# Side-chain replacements in a minibinder for D-glycero-beta-D-manno-heptose 1-phosphate adenylyltransferase

The target is D-glycero-beta-D-manno-heptose 1-phosphate adenylyltransferase from Saprospiraceae.

Target sequence: MNPFFQKITKKVQDWSKAAKTVQKWQNNGLEVVFTNGCFDLVHFGHLAYLTEAAAQGQKLVLGLNSDASVARLKGAHRPIKDQKNRSYLLASLEMVDLVVLFEEDTPLELIQTIQPDVLVKGGDWSIEEIVGSALVLAKGGSVKSLTFVDGYSTTNLEQKIKKGGSLTNRVELKP

Starting binder: SKKQEEEDAKLIAKFRKAFKELLKKNPDISEQKLIVRTYLQMKKEGLTGKRGREIFARLYPKMQRAYKKFKQ

A model of the two together, with the target as the first chain:
């Protein structure tokens, strides 16, 4: 088997294996970050977000909505990319250390299973609104809301390419 | 120390009682919202750092039980 593909497939784990992997990391003193989402059509904004989420610790676990979960949340025409496609593409990203599918409408049960040290959500959420916040706080962990600042747009990227320059973008983060 | 533990137990009892009173006033509040609000109030009153985390960890299951009893 191709060693790159082995590395990618090893990052996609079921709940039981993921919990053991996270526990091994935590026993080695590594802080584990959890974030979740559908990630149907990944773009630069998602990459910027995942990079900032990973920076909150040493290992990033991504809870990924199953196809059925996405369809319940976003409608029967979603997702555009199935869960195998989404999970393997996300697992290929350098900053993603684990990808774990969940069937539920919220990541609550997965968060309880993973027991992360840092829970991260994108957007303007109060910590009381973030699913799993009470669980993570009770463990002595932290909960963070990352304000997503879209510095990557098709127009902005196109203009920078036409000027022959490199892309420079900043993501503004708010606690 | 025994003195610190007695103070921590009194704080746990205080915040557990406050949690129950807020639940009575706001019976439709979700368990998570009320627990996190109690956590935030603890921080506001100076229960932070390692001591604050340990007190909250002990308080957390008591709040869960109180919430479930109220909803029965």
């Amino acid at each position: 088997m191709n060693p790159f593909f082995q590395k990618i497939t090893k990052k996609v784990q079921d709940w039981s294996k993921a919990a053991k992997t996270v526990q091994k990391w935590q026993n080695n003193g590594l802080e584990v970050v959890f974030t979740n989402g559908c990630f149907d059509l990944v773009h630069f904004g998602h990459l910027a977000y995942l990079t900032e989420a990973a920076a909150q610790g040493q290992k990033l676990v991504l809870g990924l909505n199953s196809d059925a979960s996405v369809a319940r949340l976003k409608g029967a025409h979603r997702p555009i990319k199935d869960q195998k496609n989404r999970s393997y593409l996300l697992a290929s990203l350098e900053m993603v250390d684990l990808v774990v599918l969940f069937e539920e409408d919220t990541p609550l049960e997965l968060i309880q299973t993973i027991q992360p040290d840092v829970l991260v959500k994108g957007g303007d959420w109060s910590i009381e609104e973030i699913v799993g916040s009470a669980l993570v706080l009770a463990k002595g962990g932290s909960v963070k809301s990352l304000t997503f600042v879209d510095g990557y747009s098709t127009t902005n990227l196109e203009q920078k390419i036409k000027k022959g320059g490199s892309l420079t973008n900043r993501v503004e983060l708010k606690p | 120390s025994k003195k610190q533990e007695e103070e921590d137990a009194k704080l746990i009892a205080k915040f557990r009682k406050a949690f129950k009173e807020l639940l009575k006033k706001n019976p439709d509040i979700s368990e998570q919202k009320l627990i996190v609000r109690t956590y935030l109030q603890m921080k506001k009153e100076g229960l932070t750092g390692k001591r604050g985390r340990e007190i909250f960890a002990r308080l957390y299951p008591k709040m869960q039980r109180a919430y479930k009893k109220f909803k029965q």

All structures here are computer models, and every binding effect is predicted from them rather than measured.

## Lys33Ala

Each variant is made from and compared with the template, the best design so far, initially the starting binder. Its Lys33, in helix 2, only grazes the target's Glu128. The predicted consequence of Lys33Ala is weakened binding, so the template stays. The variant has no reliable placement on the target. Lysine's positive charge near the acidic Glu128 may matter more than the faint contact suggests.

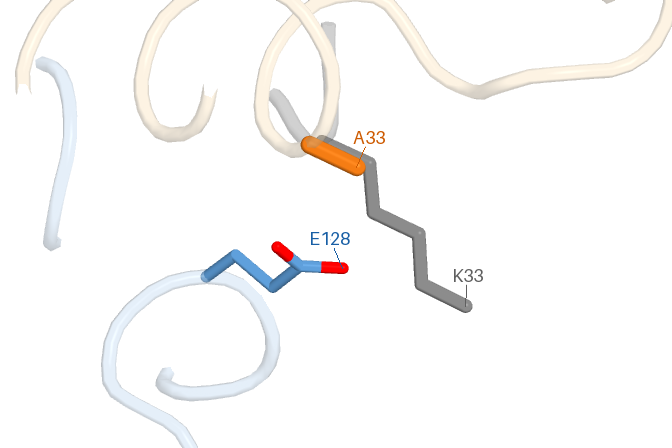
Lys33Ala beside Glu128, with the old side chain in gray, the new one in orange and target residues in blue. In every panel, a dashed line is a polar contact in that particular model; the text follows the consensus of the predictions, so the two can differ.

## Lys33Tyr

The same lysine at the edge of the target's Glu128 now becomes tyrosine. Given Lys33Tyr, the binder is predicted to bind much worse, and the lysine stays. Again the model cannot dock it convincingly. Both a small and a bulky neutral residue fall short, suggesting a need for lysine's charge or flexible reach.

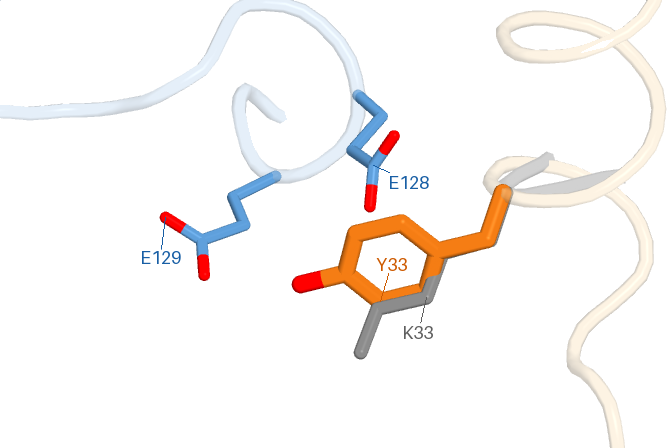
Lys33Tyr laid onto the template's pose, near Glu128 and Glu129.

## Gln32Gly

The binder's Gln32, in helix 2, hydrogen-bonds to the backbone of the target's Glu128, Ile130, Gly132 and Ser133, and to the Ser133 side chain. The Gln32Gly form is predicted to grip less tightly and is set aside. Its position on the target is uncertain. Glycine has no side chain to make those bonds and may also loosen the helix.

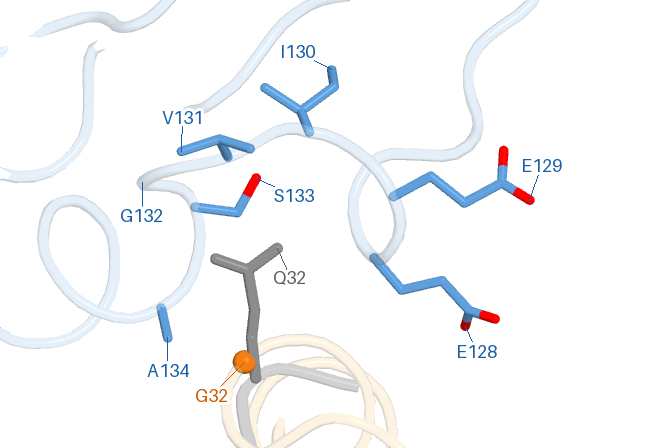
Gln32Gly with target residues Glu128 through Ala134.

## Tyr39Phe

Tyr39, in the binder's helix 2, rests against the target's Leu137. The computed consequence of Tyr39Phe is essentially preserved binding, leaving the template unchanged. Phenylalanine lies against the same leucine, so the ring apparently does the work and the hydroxyl adds little.

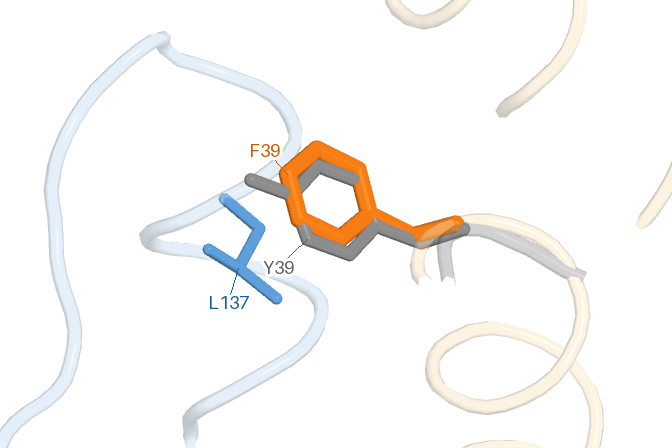
Tyr39Phe next to Leu137.

## Phe15Lys

Phe15, in the binder's helix 1, has no consistent contact with the target. With Phe15Lys, the binder is expected to bind better, and this variant becomes the template. Lys15 also stays clear of the target, so its contacts do not explain the gain. An indirect effect on the binder's fold or charge is possible.

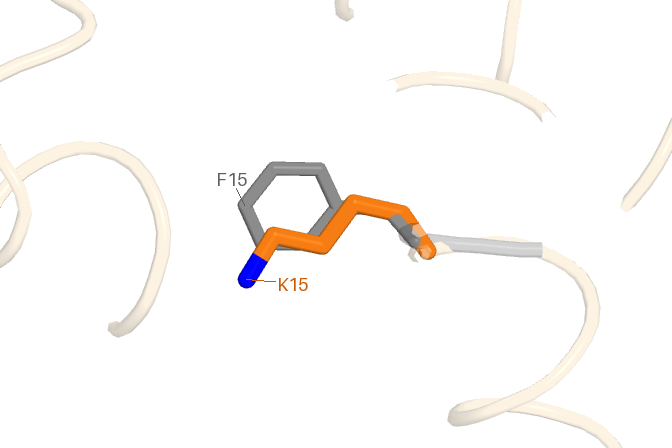
Phe15Lys, with no target residue near enough to draw.

## Lys33Ala, Thr38Ile and Arg53Lys

In this template, Lys33 leans on the target's Glu128, Thr38 in helix 2 makes no lasting contact, and Arg53 in helix 3 lies against the target's Gly140. The form carrying Lys33Ala, Thr38Ile and Arg53Lys is predicted to grip less tightly and is dropped.

It docks differently: Ala33 and Ile38 are out of steady contact, while Lys53 meets the target's Trp125 and forms a salt bridge with Glu129. A new salt bridge evidently does not guarantee a better interface. Lys33Ala was unfavorable alone, but the three effects cannot be separated.

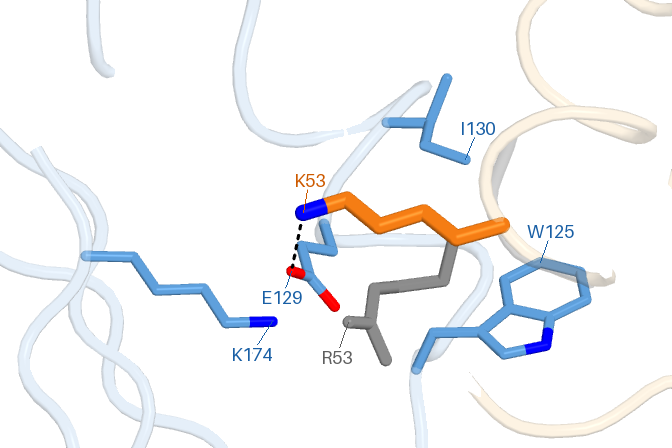
Arg53Lys with the old binder laid onto the new pose, near Trp125, Glu129, Ile130 and Lys174.

## Gln32Asn

The template's Gln32 hydrogen-bonds to the backbone of the target's Glu128, Ile130, Gly132 and Ser133, and touches Val131. The predicted consequence of Gln32Asn is strengthened binding, and the variant becomes the template.

Asn32 bonds to the backbone of Glu128, Ile130, Ser133 and Ala134, and to the Ser133 side chain. Asparagine keeps the amide, which both donates and accepts hydrogen bonds, on a shorter arm. That probably fits more neatly where the target's loop runs into a helix.

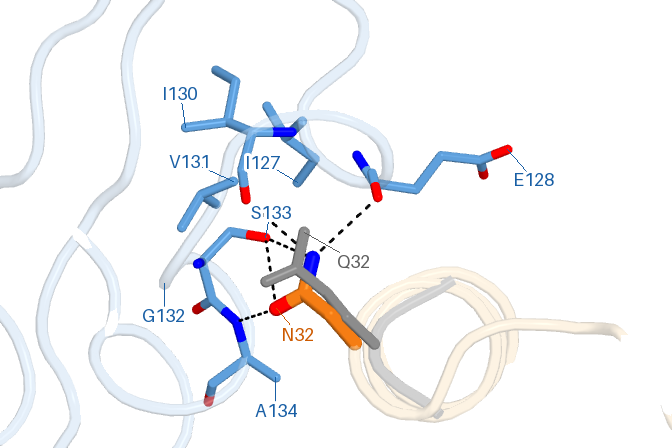
Gln32Asn among Ile127, Glu128 and Ile130 through Ala134.

## Lys62Ile

Lys62, in the binder's helix 3, does not regularly touch the target. Given Lys62Ile, the binder is expected to bind about as before, so the lysine stays. Isoleucine finds no partner either, which probably explains why trading charge for hydrophobic bulk matters so little.

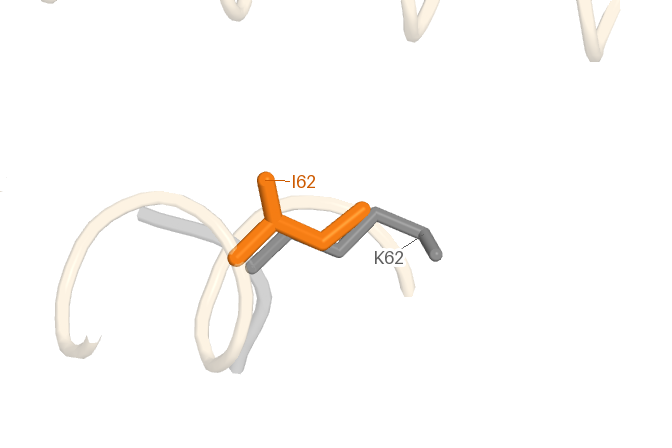
Lys62Ile, with no target residue close enough to show.

## Lys25Asn

Lys25, in the binder's helix 1, lies outside the interface. The Lys25Asn form is predicted to grip about as tightly and is not adopted. Asn25 remains out of contact, and the charge here seems dispensable.

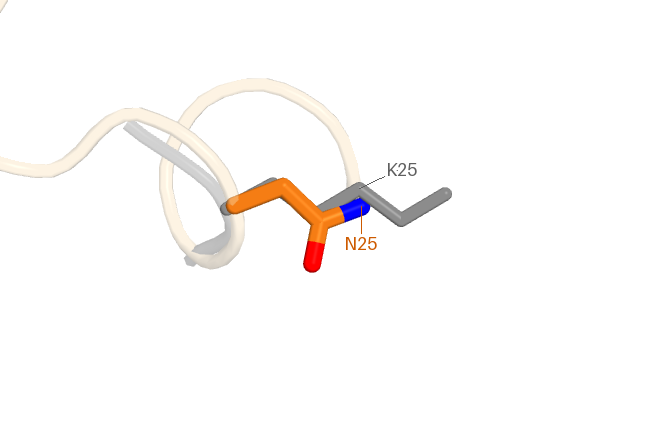
Lys25Asn, too far from the target for any of its residues to be drawn.

## Tyr60Asp

Tyr60, in the binder's helix 3, covers the target's Ala134, Leu135 and Ala138. The computed consequence of Tyr60Asp is greatly weakened binding, so tyrosine stays. No dependable docking emerges. Aspartate probably cannot cover this nonpolar helix face, and its charge would be costly to bury there.

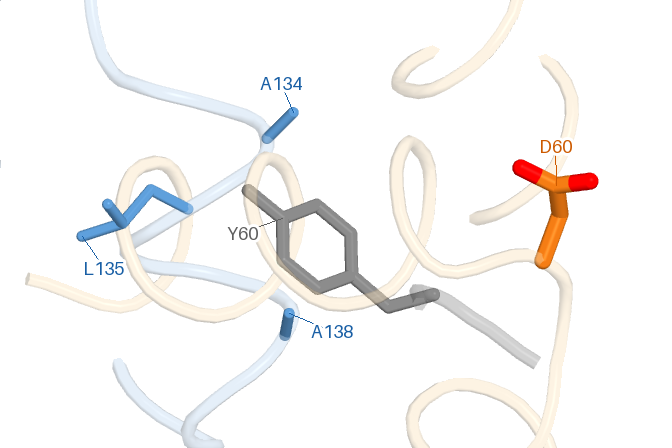
Tyr60Asp laid onto the template's pose, facing Ala134, Leu135 and Ala138.

## Arg16Lys, Lys33Ala and Tyr39Phe

The binder's Arg16, in helix 1, has no steady target partner, while Lys33 touches the target's Glu128 and Tyr39 its Leu137. With Arg16Lys, Lys33Ala and Tyr39Phe, the binder is expected to bind far worse, and the template stands. The model settles on no clear complex. The earlier single replacements cast more suspicion on Lys33Ala than on Tyr39Phe, but Arg16Lys is untested alone.

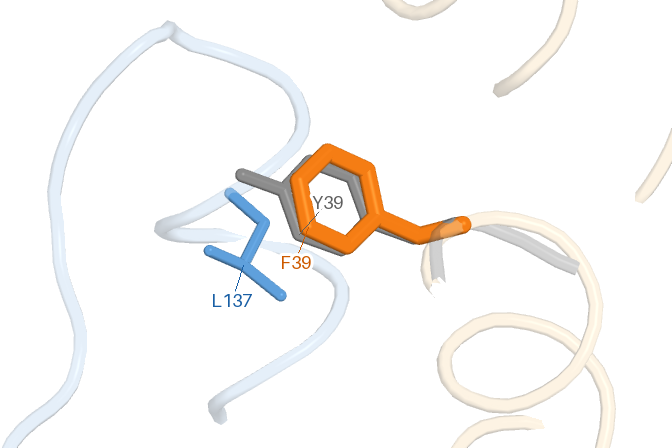
Tyr39Phe near Leu137, with the variant laid onto the template's pose.

## Ile29Leu

Ile29 sits in the binder's loop before helix 2, without lasting target contact. The Ile29Leu form is predicted to grip much as the template does and is not kept. Leu29 is also off the interface, and its similar size and hydrophobicity presumably disturb little.

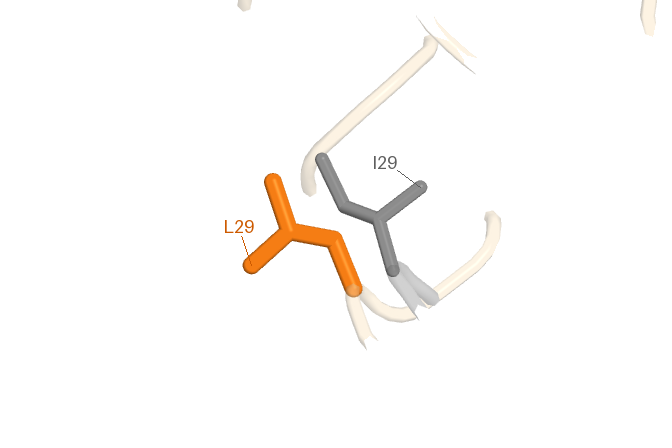
Ile29Leu, with no target residue within drawing range.

## Leu11Ile, Asn32Asp and Lys33Ala

The binder's Leu11, in helix 1, has no regular target contact. Asn32 bonds to the target's Glu128, Ile130, Ser133 and Ala134, and Lys33 rests on Glu128. The predicted consequence of Leu11Ile, Asn32Asp and Lys33Ala is much weaker binding, and none is retained. The variant cannot be placed with confidence. Adding a negative charge and removing a positive one near Glu128 may both hurt, though no replacement is isolated here.

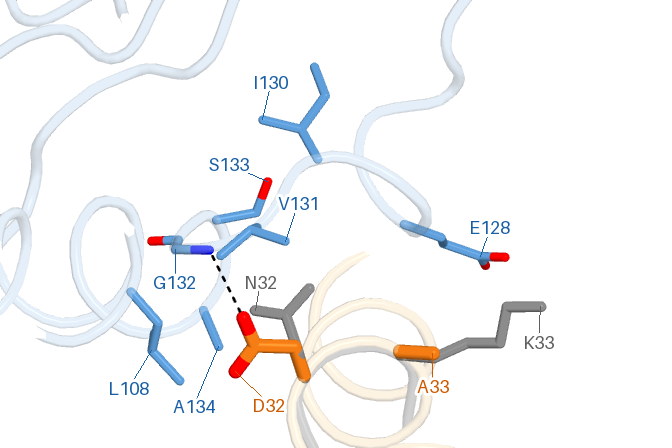
Asn32Asp and Lys33Ala with Leu108, Glu128 and Ile130 through Ala134.

## Ile29Leu, Tyr39Phe and Lys43Glu

The binder's Ile29 and its helix 2 residue Lys43 make no steady target contacts, while Tyr39 lies on the target's Leu137. Given Ile29Leu, Tyr39Phe and Lys43Glu, the binder is predicted to bind better, and all three enter the template.

Phe39 still meets Leu137, and Leu29 and Glu43 stay off the interface. The new contacts come from the binder's unchanged Arg53, which now hydrogen-bonds to the backbone of the target's Leu137, Gly140 and Gly141. Arginine suits the exposed carbonyls at a helix end, which may account for the gain. Ile29Leu and Tyr39Phe were each about neutral on earlier templates, but Lys43Glu is untested alone, so the credit belongs to the combination.

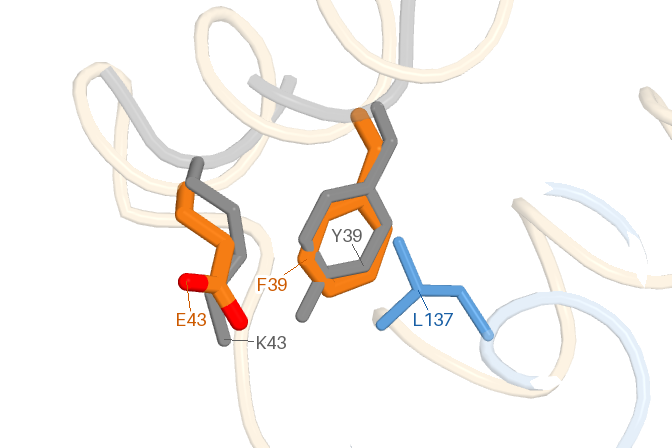
Tyr39Phe and Lys43Glu, shown with Leu137.

## Asn32Asp

The template's Asn32 hydrogen-bonds to the backbone of the target's Glu128, Ile130, Ser133 and Ala134. The Asn32Asp form is predicted to grip far less tightly, so asparagine stays.

Asp32 merely touches Ala134, the hydrogen bonds are gone, and the binder's Arg37 no longer packs against Glu128. Although aspartate has nearly asparagine's shape, it cannot donate hydrogen bonds to backbone carbonyls, and Glu128 probably repels its charge.

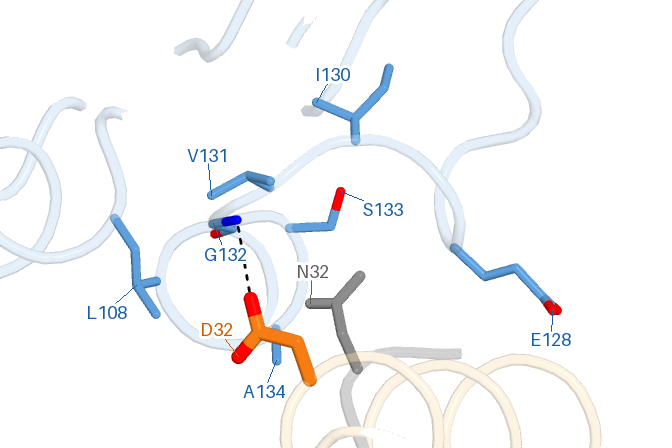
Asn32Asp among Leu108, Glu128 and Ile130 through Ala134.

## Asn32Gln, Arg37Lys and Gln41Glu

Along the binder's helix 2, Asn32 holds the target's backbone, Arg37 lies against the target's Glu128 and forms a salt bridge with it, and Gln41 has no steady partner. The computed consequence of Asn32Gln, Arg37Lys and Gln41Glu is weakened binding, and the template is unchanged.

Gln32 bonds to Glu128, Ile130, Gly132 and Ser133 but only touches Ala134. Lys37 keeps the salt bridge without the packing, and Glu41 stays out of contact. The result fits the earlier preference for asparagine, though the other replacements may contribute.

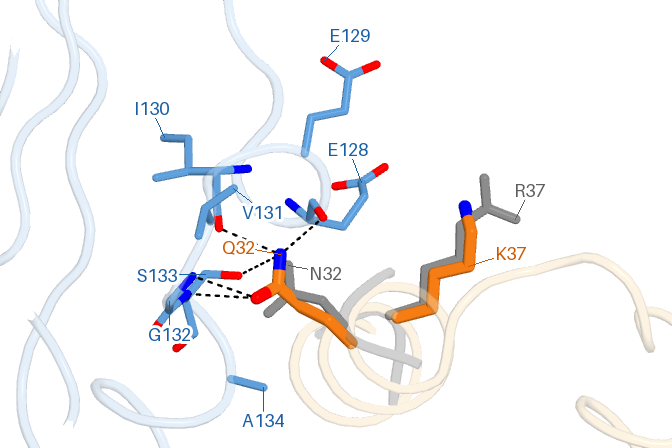
Asn32Gln and Arg37Lys with target residues Glu128 through Ala134.

## Val36Phe, Arg53Ala and Phe56Lys

The binder's Val36, in helix 2, nestles among the target's Ile127, Glu128, Ser133 and Ala134. In helix 3, Arg53 bonds to the backbone of Leu137, Gly140 and Gly141, and Phe56 covers Leu137 and Ala138. With Val36Phe, Arg53Ala and Phe56Lys, the binder is expected to bind much worse, and the variant is discarded.

No trustworthy complex results. Phe36 may crowd a snug site, Ala53 cannot make arginine's hydrogen bonds, and Lys56 puts charge against nonpolar residues. Any of these could be responsible.

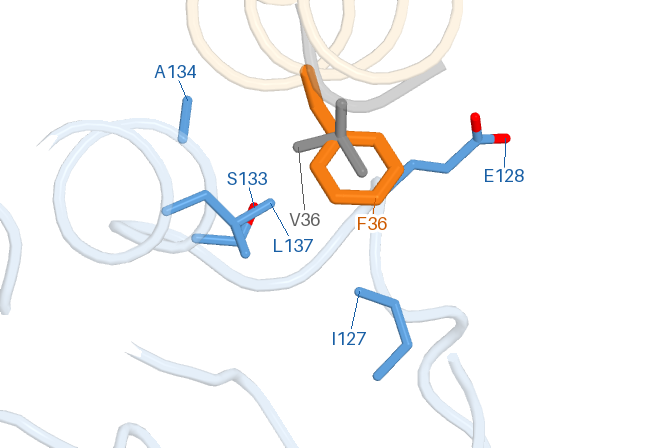
Val36Phe with Ile127, Glu128, Ser133, Ala134 and Leu137.

## What this target wants from a binder

The best design carries Phe15Lys, Ile29Leu, Gln32Asn, Tyr39Phe and Lys43Glu. It has a confidently modelled interface and is predicted to bind far better than the starting binder.

Final binder: SKKQEEEDAKLIAKKRKAFKELLKKNPDLSENKLIVRTFLQMEKEGLTGKRGREIFARLYPKMQRAYKKFKQ

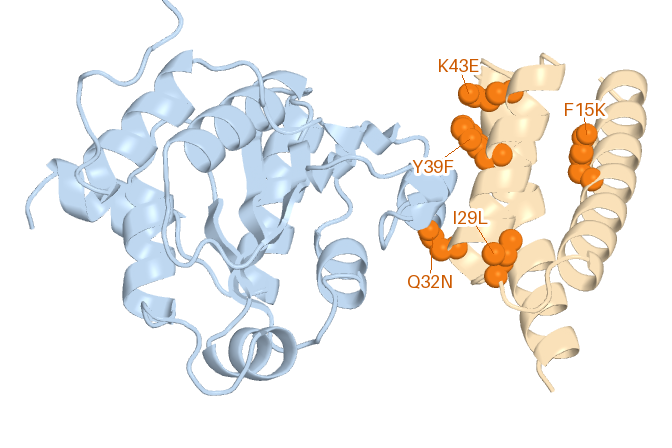
The final complex, with the target in pale blue, the binder in pale orange and side chains that differ from the start as orange spheres.

The predictions favor a neutral amide at binder position 32 to bond with the target's backbone from Glu128 to Ala134, preferably asparagine over glutamine. Beside it, they favor positive side chains facing Glu128, as Lys33 and Arg37 provide. Arg53 secures the other end at the backbone of Leu137, Gly140 and Gly141, although neither arginine was replaced alone.

Between these polar anchors, the models favor nonpolar cover. The binder's Ile35, Val36 and Leu40 together cover the target's Ile127 and Ala134, while rings at 39, 56 and 60 spread over Ala134, Leu137 and Ala138. Either tyrosine or phenylalanine serves at 39. Positions off the interface often matter little, but Phe15Lys shows that they can affect predicted binding.

The predictions argue against glycine or aspartate at 32, alanine or tyrosine at 33, and aspartate at 60. Bulk at 36, alanine at 53 and charge at 56 also deserve caution, though they were tested only together.